# Fitting a nanobody to a helical surface of a tetratricopeptide repeat protein

A binder for this tetratricopeptide repeat protein from Burkholderiaceae faces a chemically mixed site. Its helices present leucines and isoleucines, which favor burial, beside acidic and basic side chains, which are costly to take out of water. The problem is to cover the first kind while accommodating the second. All structures here, and all verdicts on whether a mutation helps, harms or preserves binding, come from computation rather than measurement.

Target sequence: MESDRTYLDAYLNLGCLLSECGRYDDAIEVWCNALLENPDHHLLHFNLGVALEDSGRLEQALIAYRRSIELKHGFADAHFNAARIREELGQQTQAIRHYNAYRTLNRDG

Starting nanobody: DVQLVESGGGLVQPGGSLRLSCAASESPDFLSTVAWYRQGPGEQRELVAVIIVEDHKAYADSVKGRFTISRDNAKNMVYLLMSNLRPEDTAVYYCNRTSTPPWGQGTQVTVSS

Predicted complex (target, then binder):
């Protein structure tokens, strides 16, 4: 079996604590190790995106959010965060596409 | 659409070294996550190394200290440098952004005297 829920939750919680303390590279390292056991877990990629965005690495954050969406197409939070970055980068058409997906997912949910 | 193509495999003696290459078909400045997997005869595919943003890396215990994953963004390449190779490293090696299809053709590494 490729995942252990208990260990994954511990990695997620530790990474979140580190990120909340502004220790973005440490959070990323924790989540990178978690990917050895859970390479396709959409939330790991989403959390990487948040840490990258919060540390100012906007283009890298978009790559992580895209990966999260590819792994879970209905993940509204990743669309919202990607839209905001696309908008900041002047990529209005791509931002609108993400905002529309976000609106659709929230209306249905 | 990013396609990944593996190369650099071959026949090598135990204790030898080999560098595998993973070429991206497009020019992304940075791939978020790329991993090397391997599949030996009759075995399940296993992840051996992963590289993510800003060159954060992790390795399976079976290759830790012997394999090094790296990236060259200017060439759109990810590498796996394999040192101190053992017969149990014999496998087809794949690079992928996920643990699911599609897979490339892979590159065969054979460690034999």
């Amino acid at each position: 079996m490729e995942s252990d829920r208990t260990y994954l939750d511990a990695y997620l919680n530790l990474g979140c604590l580190l990120s909340e303390c502004g220790r973005y590279d440490d959070a990323i390292e924790v989540w990178c190790n978690a990917l050895l056991e859970n390479p396709d877990h959409h939330l790991l990629h989403f959390n990487l995106g948040v840490a990258l965005e919060d540390s100012g690495r906007l283009e890298q954050a978009l790559i992580a959010y895209r990966r999260s969406i590819e792994l879970k197409h209905g993940f509204a939070d990743a669309h919202f965060n990607a839209a905001r970055i696309r908008e900041e980068l002047g990529q209005q058409t791509q931002a609108i596409r993400h905002y529309n997906a976000y609106r659709t997912l929230n209306r249905d949910g | 659409d990013v396609q990944l193509v593996e190369s650099g495999g071959g026949l090598v003696q135990p204790g030898g070294s080999l560098r595998l290459s993973c070429a991206a078909s497009e020019s992304p400045d940075f791939l978020s996550t790329v991993a090397w997997y391997r599949q030996g005869p009759g075995e399940q595919r296993e992840l051996v190394a992963v590289i993510i943003v800003e060159d954060h890396k992790a390795y399976a215990d079976s290759v830790k200290g012997r394999f090094t994953i790296s990236r060259d963004n200017a060439k759109n390449m990810v590498y796996l440098l394999m040192s101190n190779l053992r017969p149990e490293d014999t496998a087809v090696y794949y690079c992928n952004r996920t643990s699911t299809p599609p897979w490339g053709q892979g590159t065969q590494v054979t460690v034999s005297s």

Residues are numbered sequentially along each chain, not by an antibody scheme. Every mutation is in the binder, and each step is made from and compared with the reference, the best design so far.

## Step 1: S32V + I52D + E54K

Predicted binding is greatly reduced, and no reliable complex emerges. In the starting design, binder Ser32 in CDR1 touches target Ile63. In CDR2, Ile52 lies against target Cys32 and Leu48, and Glu54 against target Arg57. Aspartate would bring charge to a nonpolar patch and lysine would face a like charge, so either could be responsible. The reference stands.

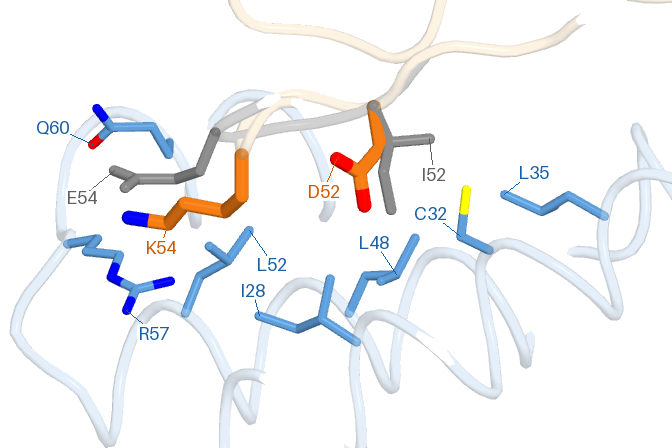
I52D and E54K laid onto the earlier pose near target Cys32, Leu48 and Arg57, with old side chains gray, new ones orange and target residues blue. Dashes in these pictures mark polar contacts in a single prediction; the description keeps to bonds found in a majority of the models.

## Step 2: S32L

This mutation is predicted to stabilize the complex greatly. Where serine reached only target Ile63, leucine also meets target Leu48, Gln60 and Ala64. The longer, nonpolar side chain probably buries surface that serine left uncovered. This design becomes the reference.

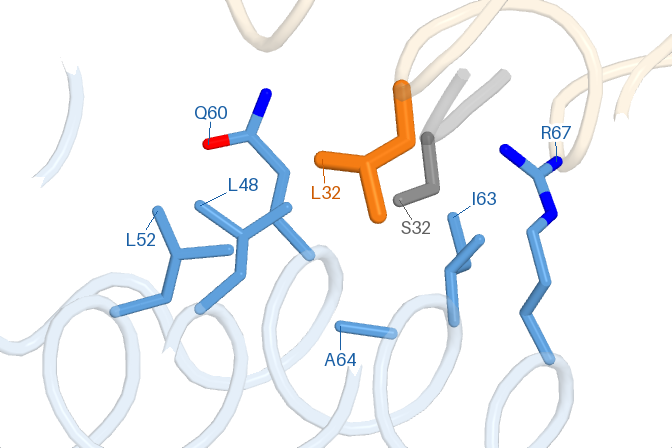
S32L among target Leu48, Gln60, Ile63 and Ala64.

## Step 3: L32I + Y59I + R97Y

By the model, this variant is less likely to bind. Binder Ile32 keeps target Gln60 and Ile63 but loses Leu48 and Ala64, perhaps because isoleucine branches nearer the backbone. Binder position 59 in CDR2 still only grazes target Leu36. In CDR3, Tyr97 rests against target Arg67, which arginine had hardly reached, and binder Asp29 gains a salt bridge to that same residue. All three mutations are discarded.

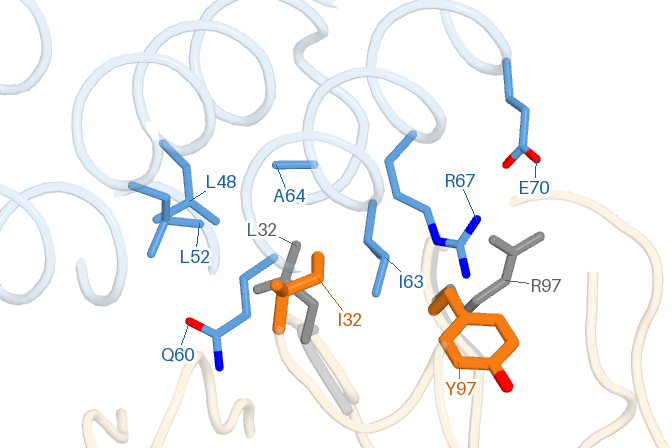
L32I and R97Y with target Leu48, Ile63, Ala64 and Arg67.

## Step 4: L32F + I52L + T98A

The combination is predicted to be severely damaging and yields no dependable pose. It puts a bulky ring in place of binder Leu32 and reshapes binder Ile52, which had fitted against target Ile28, Cys32, Leu35 and Leu48. Thr98 in CDR3 had only brushed target Asp40. All the replacements are nonpolar, which suggests that hydrophobicity needs the proper shape as well. None is kept.

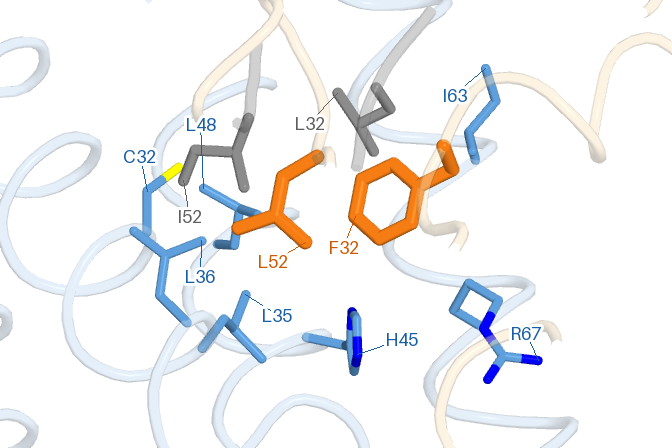
L32F and I52L near target Cys32, Leu35, Leu48 and Ile63.

## Step 5: P28I

Predicted binding falls sharply, and the mutation is rejected. Neither proline nor isoleucine at this CDR1 position contacts the target steadily, although binder His56 loses a hydrogen bond to target Glu29. The contacts do not explain so large an effect. Proline restricts the backbone and may help hold the loop in shape.

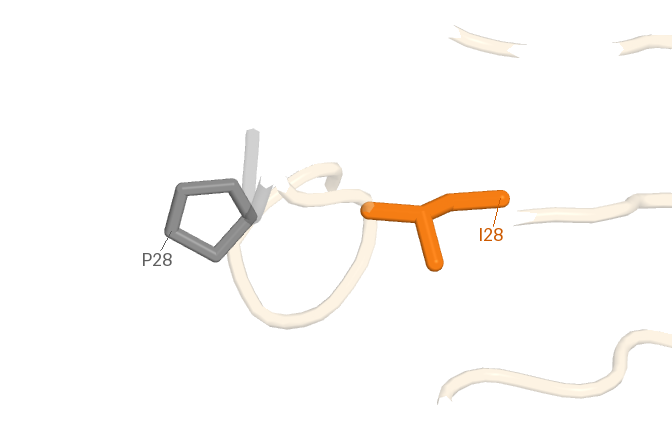
P28I, with the old binder laid onto the new pose and no target residue close enough to draw.

## Step 6: V50I + I52W + S99M

These mutations are predicted to destabilize the complex greatly, leaving its geometry uncertain. Binder Val50 in CDR2 had touched target Leu36, while Ser99 in CDR3 had met target Pro39 and hydrogen-bonded to target Asp40. Tryptophan may be too large for the space binder Ile52 occupies, though its effect is not isolated. The reference is retained.

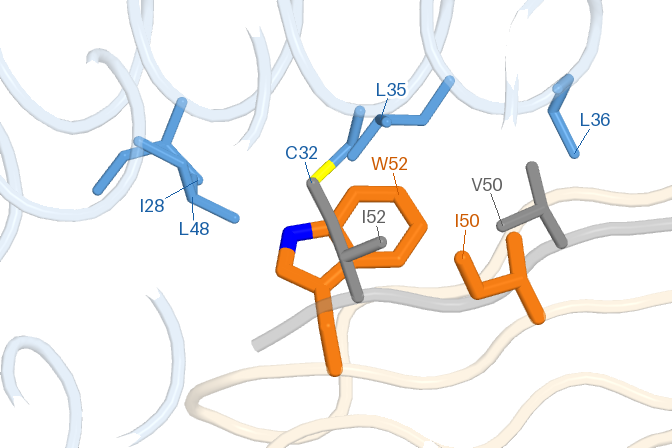
I52W and V50I beside target Ile28, Cys32, Leu35, Leu36 and Leu48.

## Step 7: V50I + H56F + S99G

Predicted binding is improved. With one more carbon, binder Ile50 reaches target Leu35 as well as Leu36. Phe56 in CDR2 covers target Asp25, Ile28, Glu29 and Cys32 as histidine did, without the hydrogen bond to Glu29. Binder Gly99 gives up serine's contacts with target Pro39 and Asp40. Better nonpolar burial may outweigh the lost hydrogen bonds, and all three mutations enter the reference.

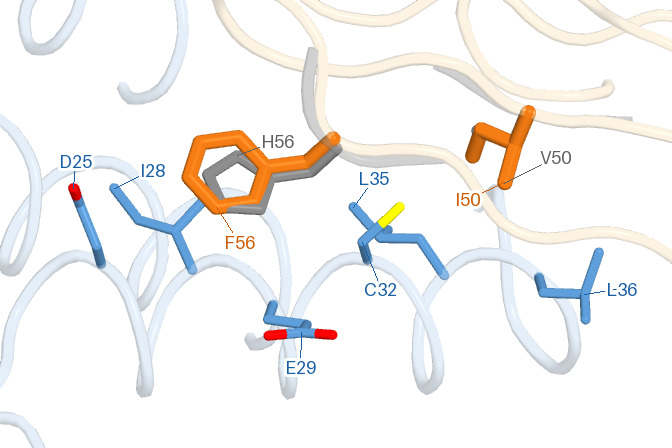
H56F and V50I against target Ile28, Glu29, Cys32, Leu35 and Leu36.

## Step 8: D55K

The model makes this variant less likely to bind. Binder Asp55 in CDR2 had no steady partner, whereas lysine forms a salt bridge with target Asp25. Binder Thr98 and Thr100 also gain hydrogen bonds to target Arg67. However, binder Ile52 loses target Ile28 and Leu35, and binder Val53 loses Ile28 too. In this setting the polar gains apparently do not repay the lost packing, and the reference stands.

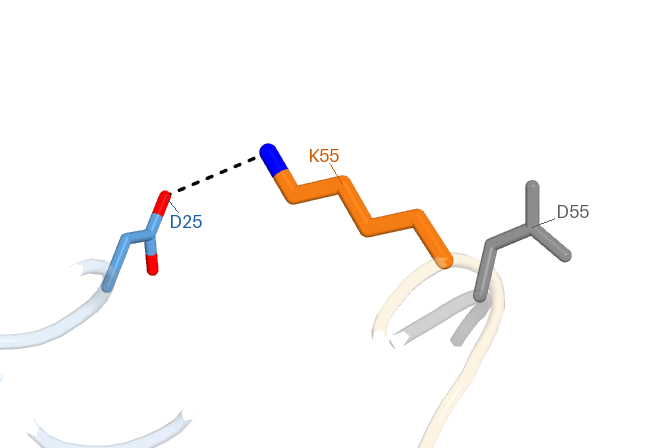
D55K with target Asp25.

## Step 9: F56L

A large reduction in predicted binding follows. Binder Leu56 keeps target Ile28 and finds target Leu52, but leaves Asp25, Glu29 and Cys32. The pose shifts, and binder Leu32 loses target Leu52 and Gln60. The broad ring seems to help position this particular reference, so phenylalanine stays.

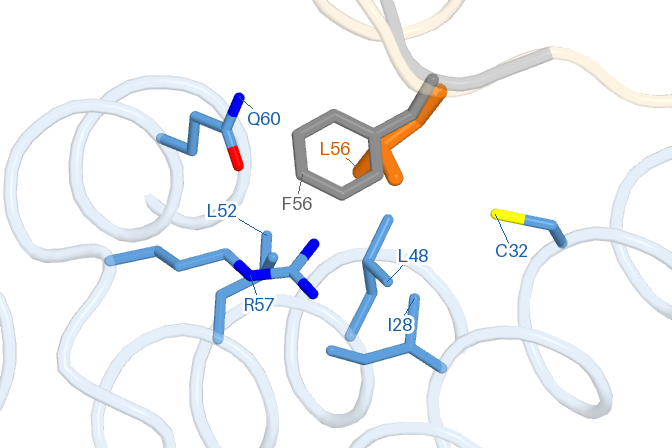
F56L near target Ile28, Cys32 and Leu52, with the old binder laid onto the new pose.

## Step 10: F30S + I52N + Y59A

This set is predicted to be highly damaging, and the model cannot place the binder with confidence. Phe30 in CDR1 had bonded to target Arg67 through a backbone hydrogen bond, and binder Tyr59 had only skimmed target Leu36. Asparagine at binder position 52 offers a polar amide to a nonpolar patch, a likely cost, though losing two aromatic rings may also matter. The set is dropped.

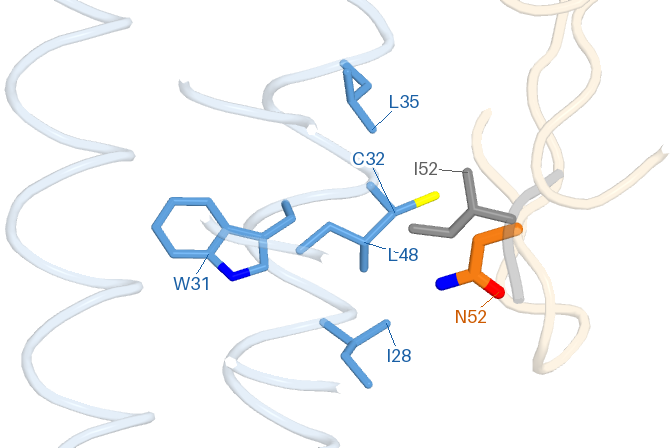
I52N laid onto the earlier pose near target Ile28, Cys32, Leu35 and Leu48.

## Step 11: D29S + V53D + F56N

Predicted binding is reduced. In CDR1, Ser29 loses aspartate's contact with target Ile63. In CDR2, Asp53 trades valine's contacts with target Ile28 and Leu52 for a salt bridge to target Arg57, while Asn56 retains only target Ile28 and Cys32. Binder Ile52 again loses target Ile28 and Leu35, so thinner packing is a plausible cause. The reference does not change.

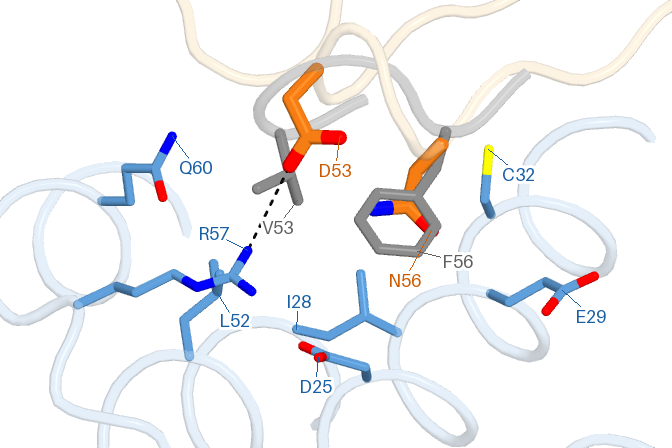
F56N and V53D with target Ile28, Cys32, Leu52 and Arg57.

## Step 12: D29S

Alone, this mutation is predicted to destabilize the complex. Binder Asp29 lay against target Ile63, whereas serine only brushes Ile63 and Arg66. Binder Thr98 and Thr100 gain hydrogen bonds to target Arg67, but Thr98 loses target Leu71. Aspartate's greater reach, or its charge near the target's arginines, may be useful, and it is retained.

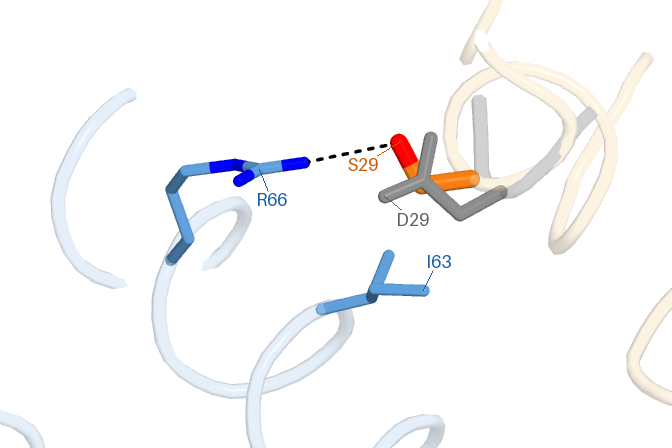
D29S beside target Ile63 and Arg66.

## Step 13: V53D + D55K + T98L

Together these mutations are predicted to be advantageous. Binder Asp53 forms a salt bridge with target Arg57 and a hydrogen bond with target Gln60. Binder Lys55 pairs with target Asp25, although it also sits near the like charge of Arg57. Binder Leu98 exchanges threonine's contacts with target Asp40 and Leu71 for packing against target His45 and a backbone hydrogen bond to target Arg67.

The pose shifts: binder Ile50 gains target Cys32 and binder Ile52 gains target Leu52, while binder Leu32 loses target Leu52 and Ile63. Since D55K alone was unfavorable, its value may depend on its companions, or they may simply outweigh it. The trio joins the reference.

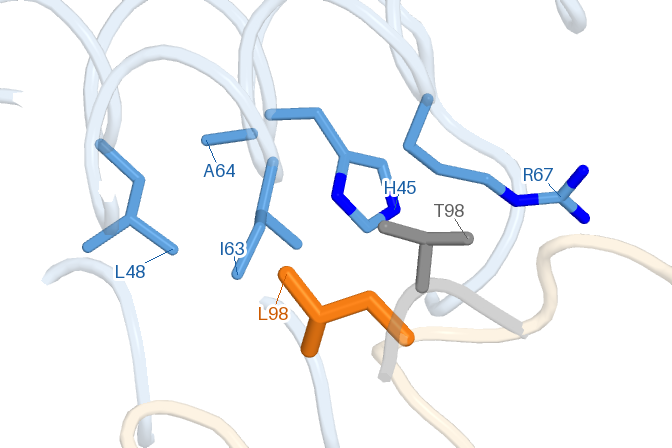
T98L near target His45 and Arg67, with the old binder laid onto the new pose.

## Step 14: Y59I

Predicted binding is essentially unchanged. Both side chains only graze target Leu36, so binder position 59 appears peripheral. Binder Ile50 loses target Leu35 and binder Ala58 loses target Asn33, with little apparent cost. The reference keeps tyrosine.

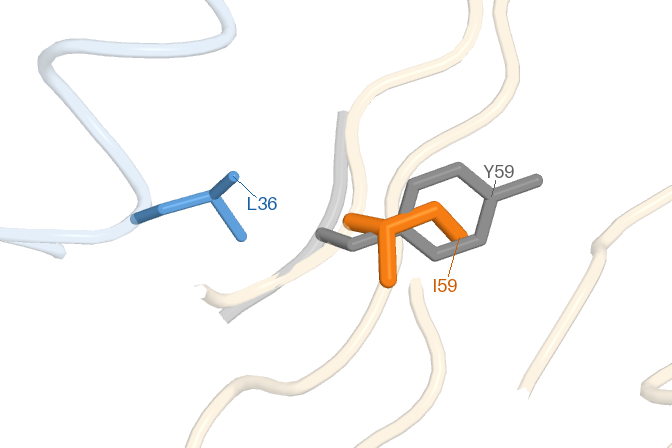
Y59I beside target Leu36.

## Step 15: I52S + K55Y + G99Q

By the model, this variant is far less likely to bind, and it has no trustworthy pose. Serine is too small and polar to replace binder Ile52 against target Cys32, Leu48, Leu52 and Gln60. Tyrosine cannot reproduce the salt bridge to target Asp25, and glutamine restricts binder position 99, where glycine had a backbone hydrogen bond to target Arg67. Any of these could contribute, and none is kept.

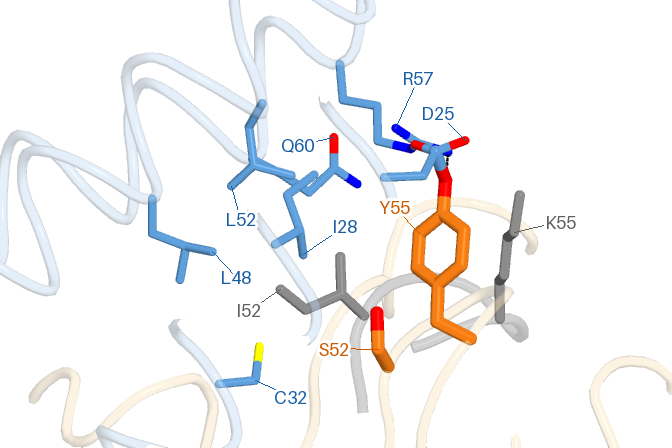
I52S and K55Y near target Asp25, Cys32, Leu48 and Leu52.

## Step 16: I50V + Y59D + G99T

These mutations are predicted to be damaging. Binder Val50 keeps target Cys32 and Leu36 but falls short of Leu35, and binder Asp59 remains marginal to Leu36. Binder Thr99 meets target Pro39 and Asp40 instead of bonding to Arg67. As the pose shifts, binder Leu32 regains contacts but binder Ile52 loses target Leu52 and Gln60, apparently a poor exchange. The reference stands.

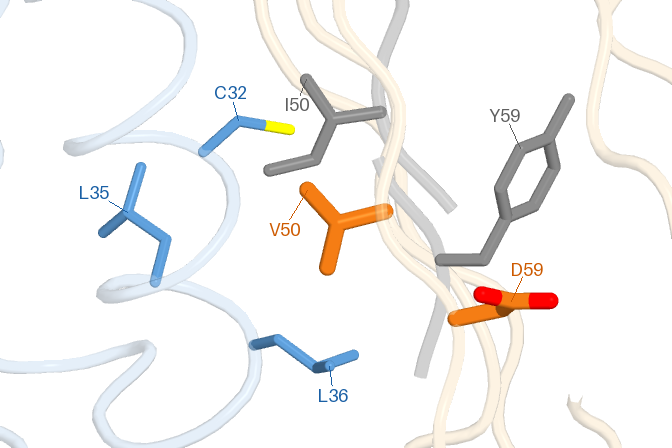
I50V and Y59D with target Cys32, Leu35 and Leu36.

## Step 17: T100G

The mutation is predicted to be tolerated. Thr100 in CDR3 lies against target Arg66 and Glu70 and hydrogen-bonds to Glu70, while glycine scarcely reaches Arg67 and Glu70. Water can probably replace this bond at little cost. With no clear gain, threonine stays.

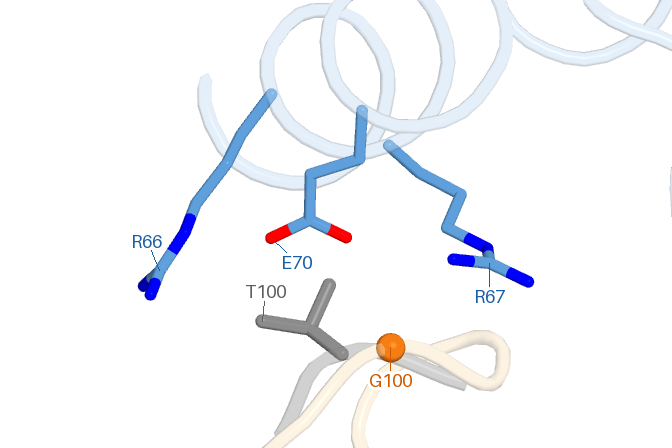
T100G near target Arg66, Arg67 and Glu70.

## Step 18: T33I + F56P + T100G

Predicted binding holds about level. In CDR1, Ile33 adds target Gln60 to threonine's contact with Ile63, while binder Gly100 again gives up the bond to target Glu70. Binder Pro56 has no steady contact, losing target Asp25, Ile28 and Arg57, but neighboring binder Lys57 now meets target Ile28 and Cys32. This substitute coverage may offset the missing ring, along with contacts lost by binder Ile50 and Ile52. The reference is retained.

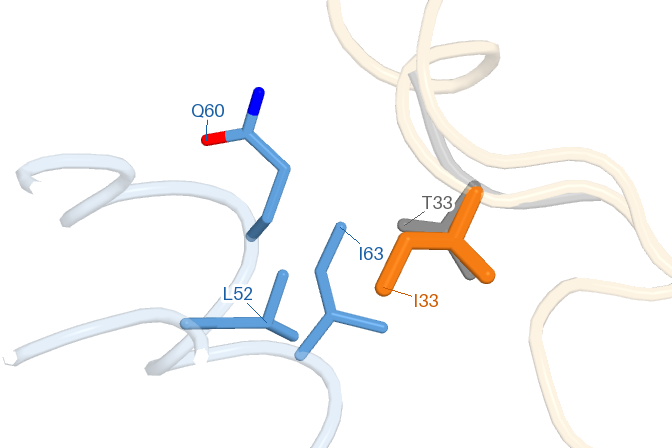
T33I near target Leu52, Gln60 and Ile63.

## The resulting design

The best design is that of step 13, carrying S32L + V50I + V53D + D55K + H56F + T98L + S99G. Its predicted binding is greatly improved over the start, and its interface is modelled with confidence.

Final nanobody: DVQLVESGGGLVQPGGSLRLSCAASESPDFLLTVAWYRQGPGEQRELVAIIIDEKFKAYADSVKGRFTISRDNAKNMVYLLMSNLRPEDTAVYYCNRLGTPPWGQGTQVTVSS

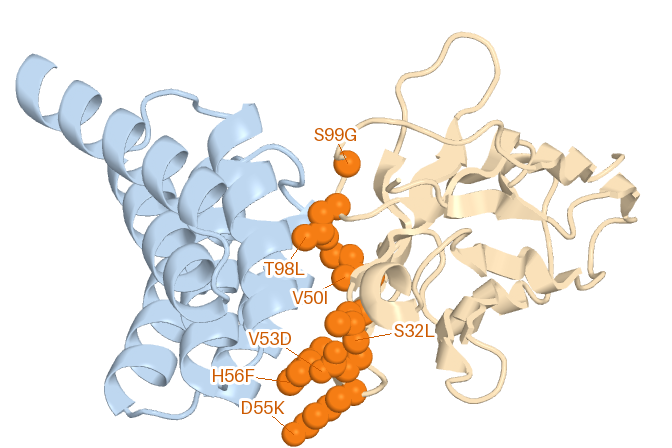
The final complex, with the target pale blue, the binder pale orange and side chains that differ from the start as orange spheres.

## What the target wants from a binder

The predictions favor well-fitted nonpolar coverage of target Ile28, Cys32, Leu35, Leu36, Leu48 and Leu52, supplied mainly by CDR2. Isoleucine suits binder positions 50 and 52. Every variant that replaced Ile52 lost a reliable pose, although each carried other mutations too. Phenylalanine is favored over leucine at binder position 56, but may be dispensable when a neighbor covers target Ile28. In CDR1, leucine at position 32, near target Gln60, gives the clearest individual gain, and Pro28 and Asp29 are best preserved.

Around this core, the model favors binder Asp53 facing target Arg57, Lys55 facing target Asp25 and Leu98 against target His45, as a set, with binder Gly99 next to target Arg67. Binder positions 59 and 100 appear more forgiving. The predictions argue against polar or oversized side chains in the nonpolar center, and against adding a salt bridge at the expense of packing there.